Designing a nanobody against a plant MRG domain-containing protein

The target is an MRG domain-containing protein from the flowering-plant group Pentapetalae, possibly a single domain of it. The site is a mostly helical surface bordered by a loop.

Target sequence: MHLGKLVLLPRSPTVDGLLSQYSDYRLQKDGMISDSLREILSGLQRYFDKALYALLLYKNEREQYQEVITGVTYPSFVYGAEHLLRLFVKLPEMLRHANIEEETVTVLRQELQDFLRFLLKNQTSFFSSTYVDAKGSSAC

Starting nanobody: QLQLVESGGGLVQAGGSMRLSCAASGTTSRNYFGWHRQAPGKQRELVAKIYVGSTDYDDSVKGRFTISRDNTKNTVYLQMNSLKVEDTAVYYCAAGSPWNDRVGYWGQGTQVTVSS

Computed backbone of the complex, before any changes:
Amino acid sequence: MHLGKLVLLPRSPTVDGLLSQYSDYRLQKDGMISDSLREILSGLQRYFDKALYALLLYKNEREQYQEVITGVTYPSFVYGAEHLLRLFVKLPEMLRHANIEEETVTVLRQELQDFLRFLLKNQTSFFSSTYVDAKGSSAC
Amino acid sequence: QLQLVESGGGLVQAGGSMRLSCAASGTTSRNYFGWHRQAPGKQRELVAKIYVGSTDYDDSVKGRFTISRDNTKNTVYLQMNSLKVEDTAVYYCAAGSPWNDRVGYWGQGTQVTVSS
Repeated sequence: MHLGKLVLLPRSPTVDGLLSQYSDYRLQKDGMISDSLREILSGLQRYFDKALYALLLYKNEREQYQEVITGVTYPSFVYGAEHLLRLFVKLPEMLRHANIEEETVTVLRQELQDFLRFLLKNQTSFFSSTYVDAKGSSAC
Repeated sequence: QLQLVESGGGLVQAGGSMRLSCAASGTTSRNYFGWHRQAPGKQRELVAKIYVGSTDYDDSVKGRFTISRDNTKNTVYLQMNSLKVEDTAVYYCAAGSPWNDRVGYWGQGTQVTVSS
């Protein structure tokens, strides 16, 4: 079946791969990986895995999900940057409901913005099909 | 894409020893490796894991099995001593995220058969 608006899975790199590359980038840049950054990347991956099916997939992507996500695989080891970006649209509202100290939210927001900047500066490596402008899938 | 290839399985008599190896392709930045096993008709279960230098074992193999890794060769090992018939299973190498213990990569499996 040829599905014109679906990405090929597993992505290269996967979300796990992207986060690993970012971790390596920060290690080189900062000389170390702080516990704070490690927890943020872990949390981002956990949120992605939890949110993908219910919040991040379009209706036409759900059949593909059921074909590729078996009981032993998490979404972040299959999906890539295309779906990860959808999470960043939802994060501000999700963080507002998480009952987190404002100082912690500020640090988290800055770290997530730095990560997003990294993704966009490296987008040719992370996004396999940059569709022409107006053709992206709409968020649900 | 990380790939994992197990080796070292086979037939061994009860009370014997065997060493499994798992070679990981690609980057060496992974902090989590595990060994799982699946006996016929049963679900896959964790046997041993190593995460950021810390090891943990299923109670059924404590004191008999040792997980270790070679930092220079991107290889993880499972040393199995005092083997029992109950240890008969397909053994799978697993790897996960650099910062948590979620399994995302699996090897093809290697058969271990312990005869009485």

All structures and changes in binding here are computed, not measured. Numbering runs sequentially along each chain, not by an antibody scheme.

The starting binder mainly uses CDR3, its third binding loop. Its Trp99 lies across the target's helices, while its Ser97 and Asn100 hydrogen-bond to target Gln45. Binder Arg102 forms a salt bridge with target Asp49, and Arg30 in CDR1 forms another with target Asp16. Each design below is made from the best design so far.

1. Does Ser97Phe in CDR3 make the association less stable? Prediction: Yes, it becomes less stable. Serine hydrogen-bonds to target Gln45, and phenylalanine replaces its hydroxyl with a bulky ring. The variant cannot be placed reliably on the target, so the lost bond and crowding are only plausible causes.

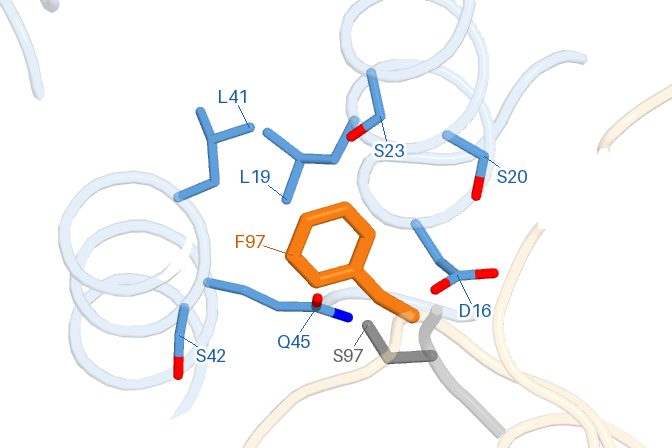
Ser97Phe near target Asp16, Leu19 and Gln45, with the old side chain gray, the new one orange and target residues blue. Here and below, any dashes link polar atoms that lie close in one sampled model; the text counts only contacts that most of the models share.

2. Would a design with Val103Ala and Gly104Ala in CDR3 be preferred over the start? Prediction: No, the start binds better. Both original residues graze target Phe77, and valine also brushes target Val72 and Tyr74. The new arrangement is uncertain. Either trimming valine or restricting glycine's flexible backbone could be responsible.

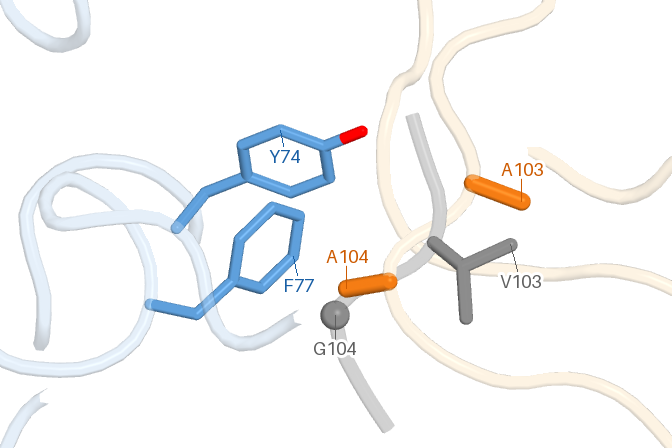
Val103Ala and Gly104Ala beside target Tyr74 and Phe77.

3. Do Arg102Lys and Gly104Leu in CDR3 hurt binding? Prediction: Yes, binding suffers. Arginine pairs with target Asp49 and rests against target Tyr74, Phe77 and the like-charged Arg46. Lysine keeps the charge but lacks arginine's flat tip, while leucine adds bulk near target Phe77. No dependable structure emerges, and the two effects cannot be separated.

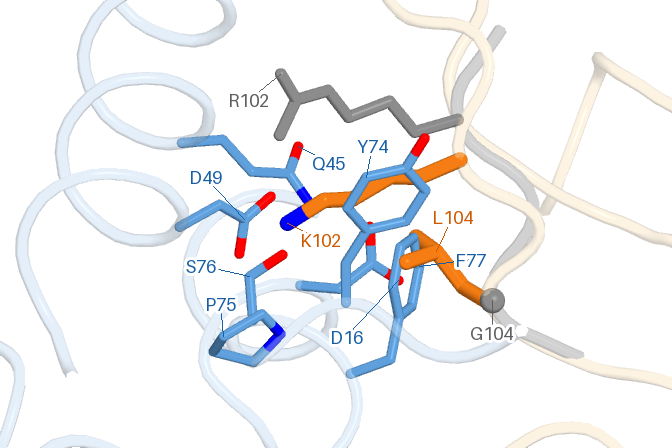
Arg102Lys and Gly104Leu, laid onto the earlier design's pose, near target Asp49, Tyr74 and Phe77.

4. Will Ser97Thr let the binder engage the target more strongly? Prediction: No, less strongly. Threonine retains a hydroxyl that could in principle reach target Gln45, but adds a methyl branch. Its contacts are unresolved, though the result suggests little tolerance for extra bulk here.

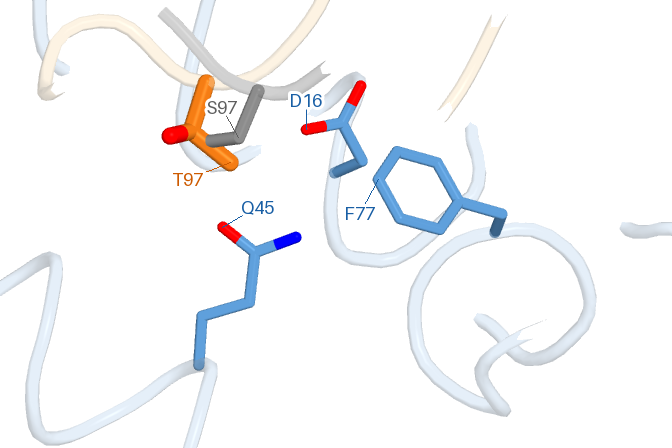
Ser97Thr near target Asp16, Gln45 and Phe77.

5. Is a design with Arg30Asn in CDR1 and Pro98Thr and Trp99Leu in CDR3 a stronger binder than the start? Prediction: Yes, stronger. Leucine keeps tryptophan's packing against target Leu19, Leu41 and Ser42, giving up its wider reach and its hydrogen bond to target Gln45. Proline's contact with target Ser20 gives way to threonine's light touch on target Arg38. Target Asp16 loses its salt bridge and its bond to binder Tyr105. Leucine may fit the hydrophobic patch more neatly, but the contacts do not explain the gain. All three replacements carry forward.

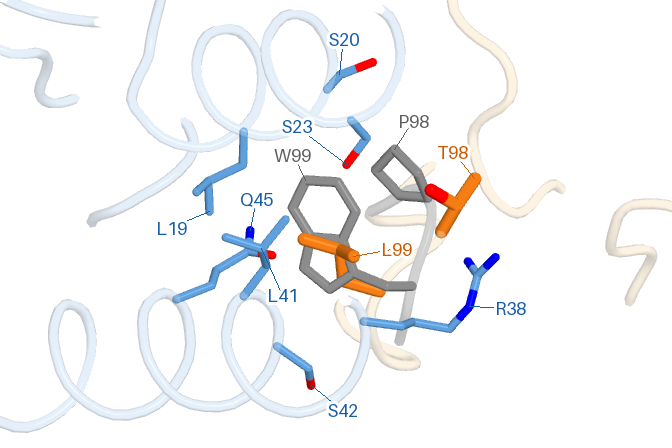
Trp99Leu and Pro98Thr near target Leu19, Ser20, Arg38, Leu41 and Ser42.

6. What does Val103Leu in CDR3 do to the interaction? Prediction: It loosens it. Valine skims target Val72, Tyr74 and Phe77, whereas leucine finds no lasting partner. Binder Ser97 switches from target Gln45 to Asp16, binder Leu99 leaves target Ser42, and binder Tyr105 gains hydrogen bonds to target Thr14 and Asp16. The loop appears to shift, and the new bonds do not compensate.

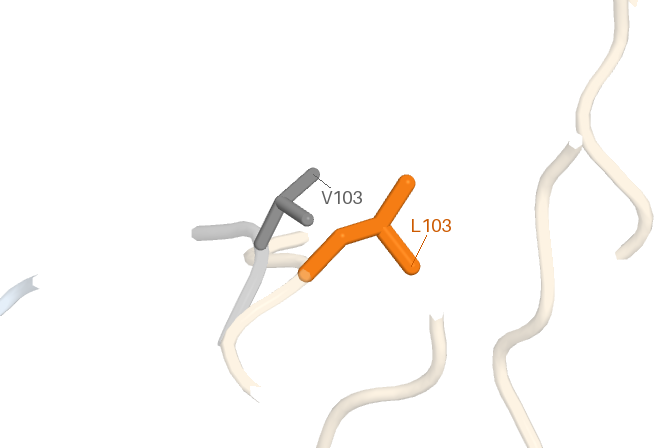
Val103Leu in the binder.

7. Does Leu99Thr in CDR3 make the association less stable? Prediction: Yes, far less stable. Leucine nestles against target Leu19, Leu41 and Ser42. The shorter, more polar threonine probably covers this largely oily patch poorly, although there is no reliable placement to confirm it.

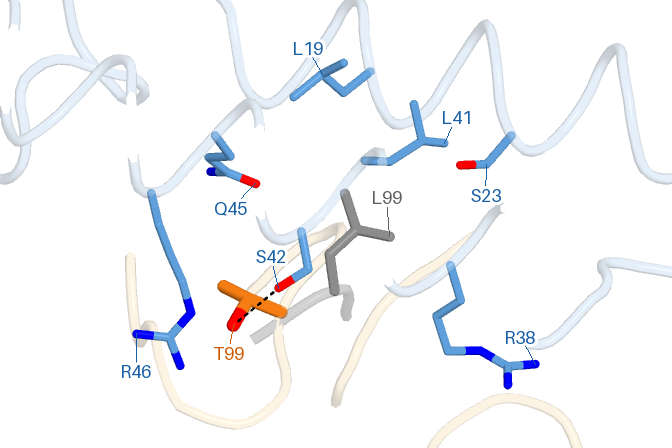
Leu99Thr near target Leu19, Leu41 and Ser42.

8. Would Leu99Tyr be preferred over the best design so far? Prediction: No, the leucine version binds better. Where tyrosine settles is unclear, but the setback is smaller than with threonine. Target Leu19 and Leu41 may reward a sizeable nonpolar surface, yet suit leucine better than a rigid ring with a polar tip.

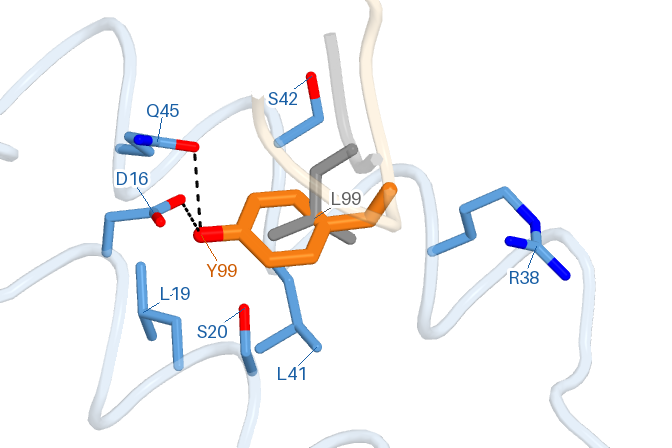
Leu99Tyr near target Leu19, Leu41 and Gln45.

9. Do Phe33Leu in CDR1 and Asp56Thr in CDR2 hurt binding? Prediction: No, they actually help. Neither position holds a contact with the target before or after. Elsewhere, hydrogen bonds appear from binder Asn31, Tyr51 and Thr98 to target Asp16, Asp24 and Ser20, respectively. The pair may act indirectly by repositioning the loops, and both replacements carry forward.

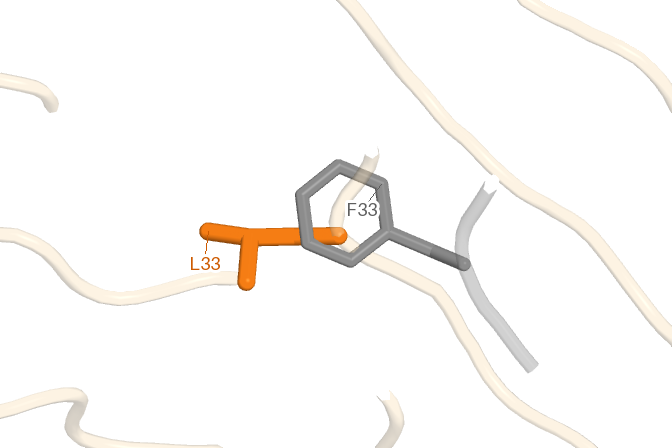
Phe33Leu in the binder.

10. Will Asn30Arg, Tyr51Arg and Gly96Leu, one in each CDR, let the binder engage more strongly? Prediction: No, far less strongly. In the best design so far, binder Asn30 touches target Gly17 and hydrogen-bonds to target Ser20 and Gln21. Arginine trades these for a salt bridge with target Asp24, which loses its packing and hydrogen bond with binder Tyr51. Neither Arg51 nor Leu96 holds on to the target. The new charge pair apparently cannot offset the other changes.

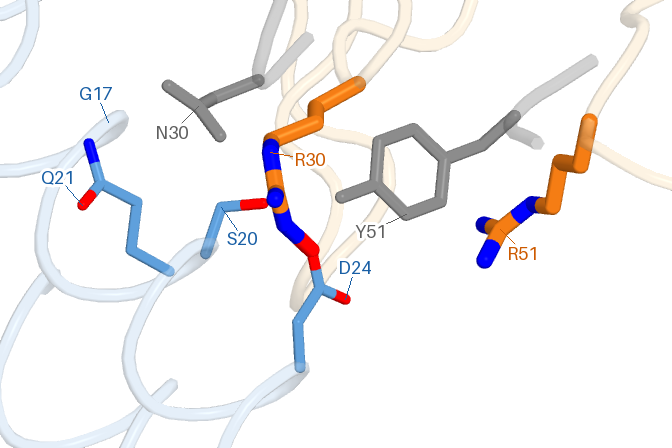
Asn30Arg and Tyr51Arg near target Gly17, Ser20, Gln21 and Asp24.

11. Is the CDR3 variant Arg102Gln a stronger binder than the best design so far? Prediction: No, much weaker. Glutamine lies against target Tyr74 and Phe77, but the salt bridge to target Asp49 and the packing with target Arg46 vanish. Binder Asn100 also loses its hydrogen bond to target Ser42. This single replacement suggests that aromatic contact cannot substitute for arginine's charge and reach.

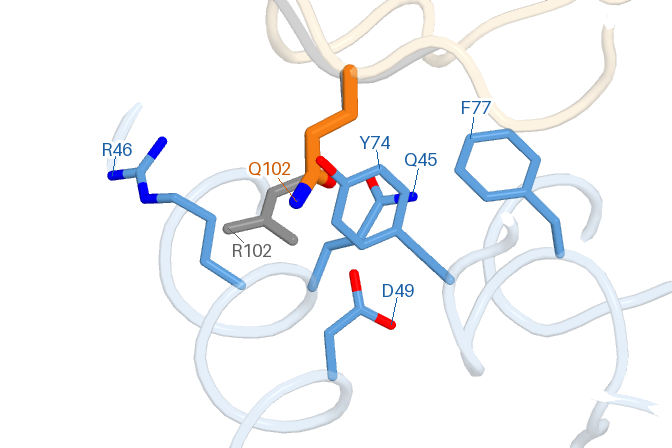
Arg102Gln near target Arg46, Asp49, Tyr74 and Phe77.

12. What do Asn30Gln in CDR1 and Thr98Arg and Arg102Leu in CDR3 do to the interaction? Prediction: They loosen it greatly. Binder Leu102 still meets target Tyr74 but cannot pair with target Asp49. Binder Gln30 loses asparagine's contacts, and Arg98 swaps threonine's hydrogen bond to target Ser20 for packing. Target Asp24 gains a salt bridge from Arg98 but loses its bond to binder Tyr51. Even with binder Trp106 newly touching target Val72, the losses seem to dominate.

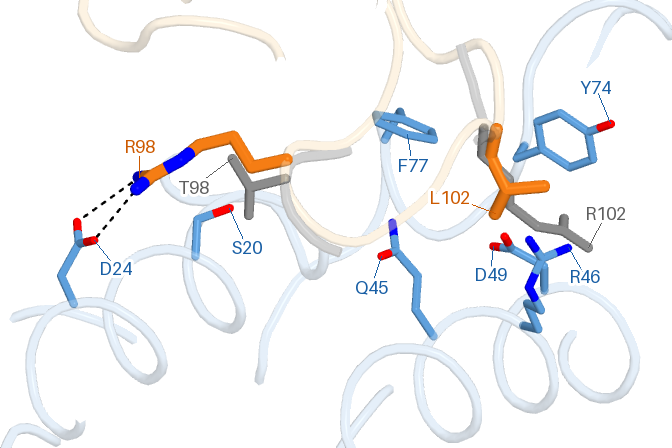
Arg102Leu and Thr98Arg near target Ser20, Asp24, Asp49 and Tyr74.

13. Do Ser97Arg, Val103Trp and Gly104Leu make the association less stable? Prediction: Yes, much less stable. All three enlarge CDR3 residues, including the serine bonded to target Gln45 and the glycine whose backbone now hydrogen-bonds to target Thr73. Crowding is a reasonable guess, but the variant's binding geometry is uncertain.

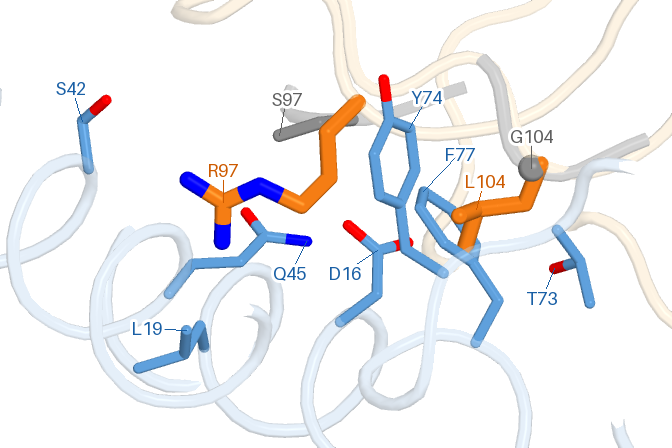
Ser97Arg and Gly104Leu, laid onto the earlier design's pose, near target Gln45, Thr73 and Phe77.

14. Would a design with Ser97His and Arg102Leu in CDR3 be preferred for engaging the target? Prediction: No, the best design so far binds far better. Histidine puts a ring where serine meets target Gln45, and leucine removes the charge facing target Asp49. No trustworthy structure apportions the blame, though the result agrees with the single replacements at both positions.

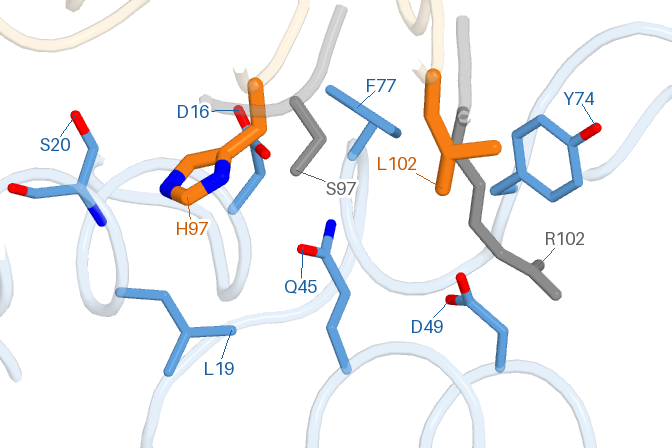
Arg102Leu and Ser97His near target Gln45, Asp49 and Tyr74.

15. Do Ser97Tyr, Gly104Phe and Tyr105Asn in CDR3 hurt binding? Prediction: Yes, binding suffers badly. Rings replace the small residues bonded to target Gln45 and Thr73. The binder also gives up Tyr105, which leans on target Phe77 and hydrogen-bonds to its backbone. The new contacts cannot be read with confidence, and any of the three may contribute.

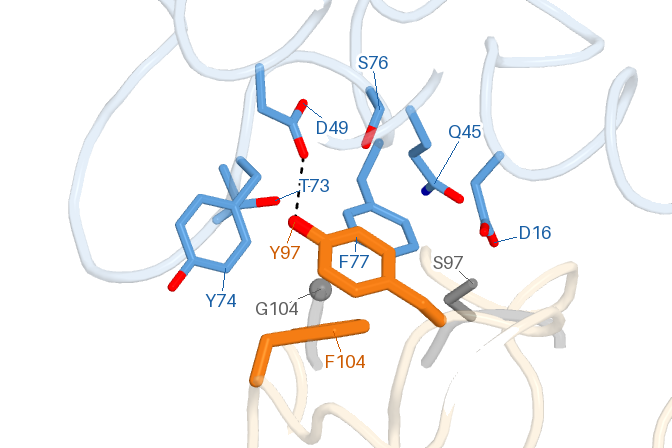
Ser97Tyr and Gly104Phe near target Gln45, Thr73 and Phe77.

16. Will Tyr32Leu in CDR1 let the binder engage the target more strongly? Prediction: Yes, more strongly. Neither tyrosine nor leucine keeps in contact with the target, and binder Asn31 loses its hydrogen bond to target Asp16. The contacts leave this gain unexplained, although a change in loop shape is possible. The replacement is kept.

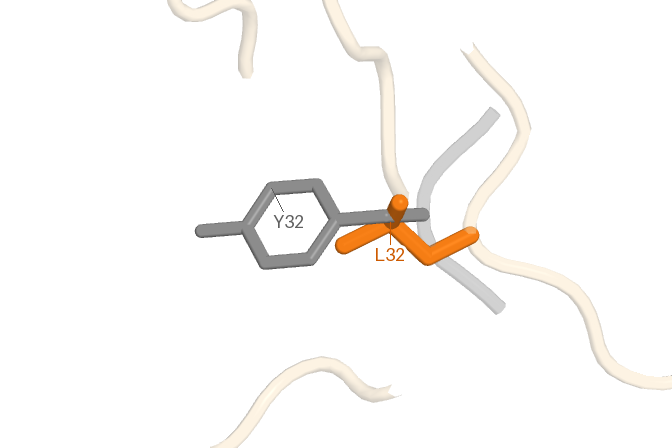
Tyr32Leu in the binder.

The best design overall is design 16, which carries Arg30Asn, Tyr32Leu, Phe33Leu, Asp56Thr, Pro98Thr and Trp99Leu. It is predicted to bind far better than the start, with a confidently modelled interface.

Final nanobody: QLQLVESGGGLVQAGGSMRLSCAASGTTSNNLLGWHRQAPGKQRELVAKIYVGSTTYDDSVKGRFTISRDNTKNTVYLQMNSLKVEDTAVYYCAAGSTLNDRVGYWGQGTQVTVSS

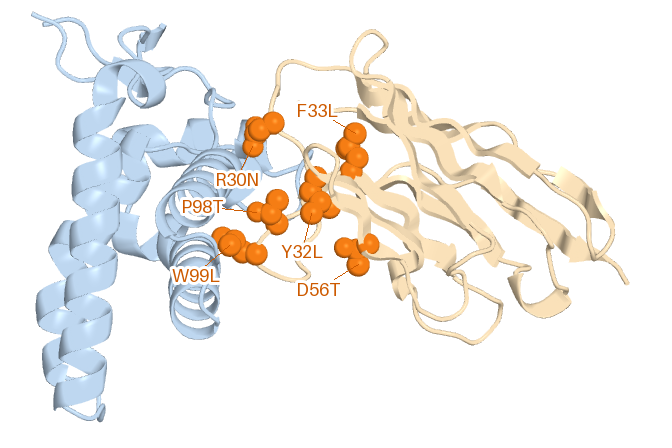
The whole final complex, with the target pale blue, the binder pale orange and side chains that differ from the start as orange spheres.

The predictions favor an interface carried by CDR3. The binder does best with a medium-sized hydrophobic Leu99 against target Leu19 and Leu41, a small polar Ser97 at target Gln45, and a long, positive Arg102 reaching target Asp49. Binder Val103 and Gly104 offer backbone hydrogen bonds to target Thr73, while the aromatic Tyr105 covers target Val72 and Phe77. Binder Tyr51, Thr98 and Asn100 add hydrogen bonds to the target's helices.

Away from direct contact, the predictions favor leucine at binder position 32, and Leu33 together with Thr56. They argue against enlarging Ser97, putting threonine or tyrosine at 99, removing the charge at 102, or disturbing the Val103–Gly104 stretch. They also favor preserving this network over trading parts of it for a salt bridge to target Asp24.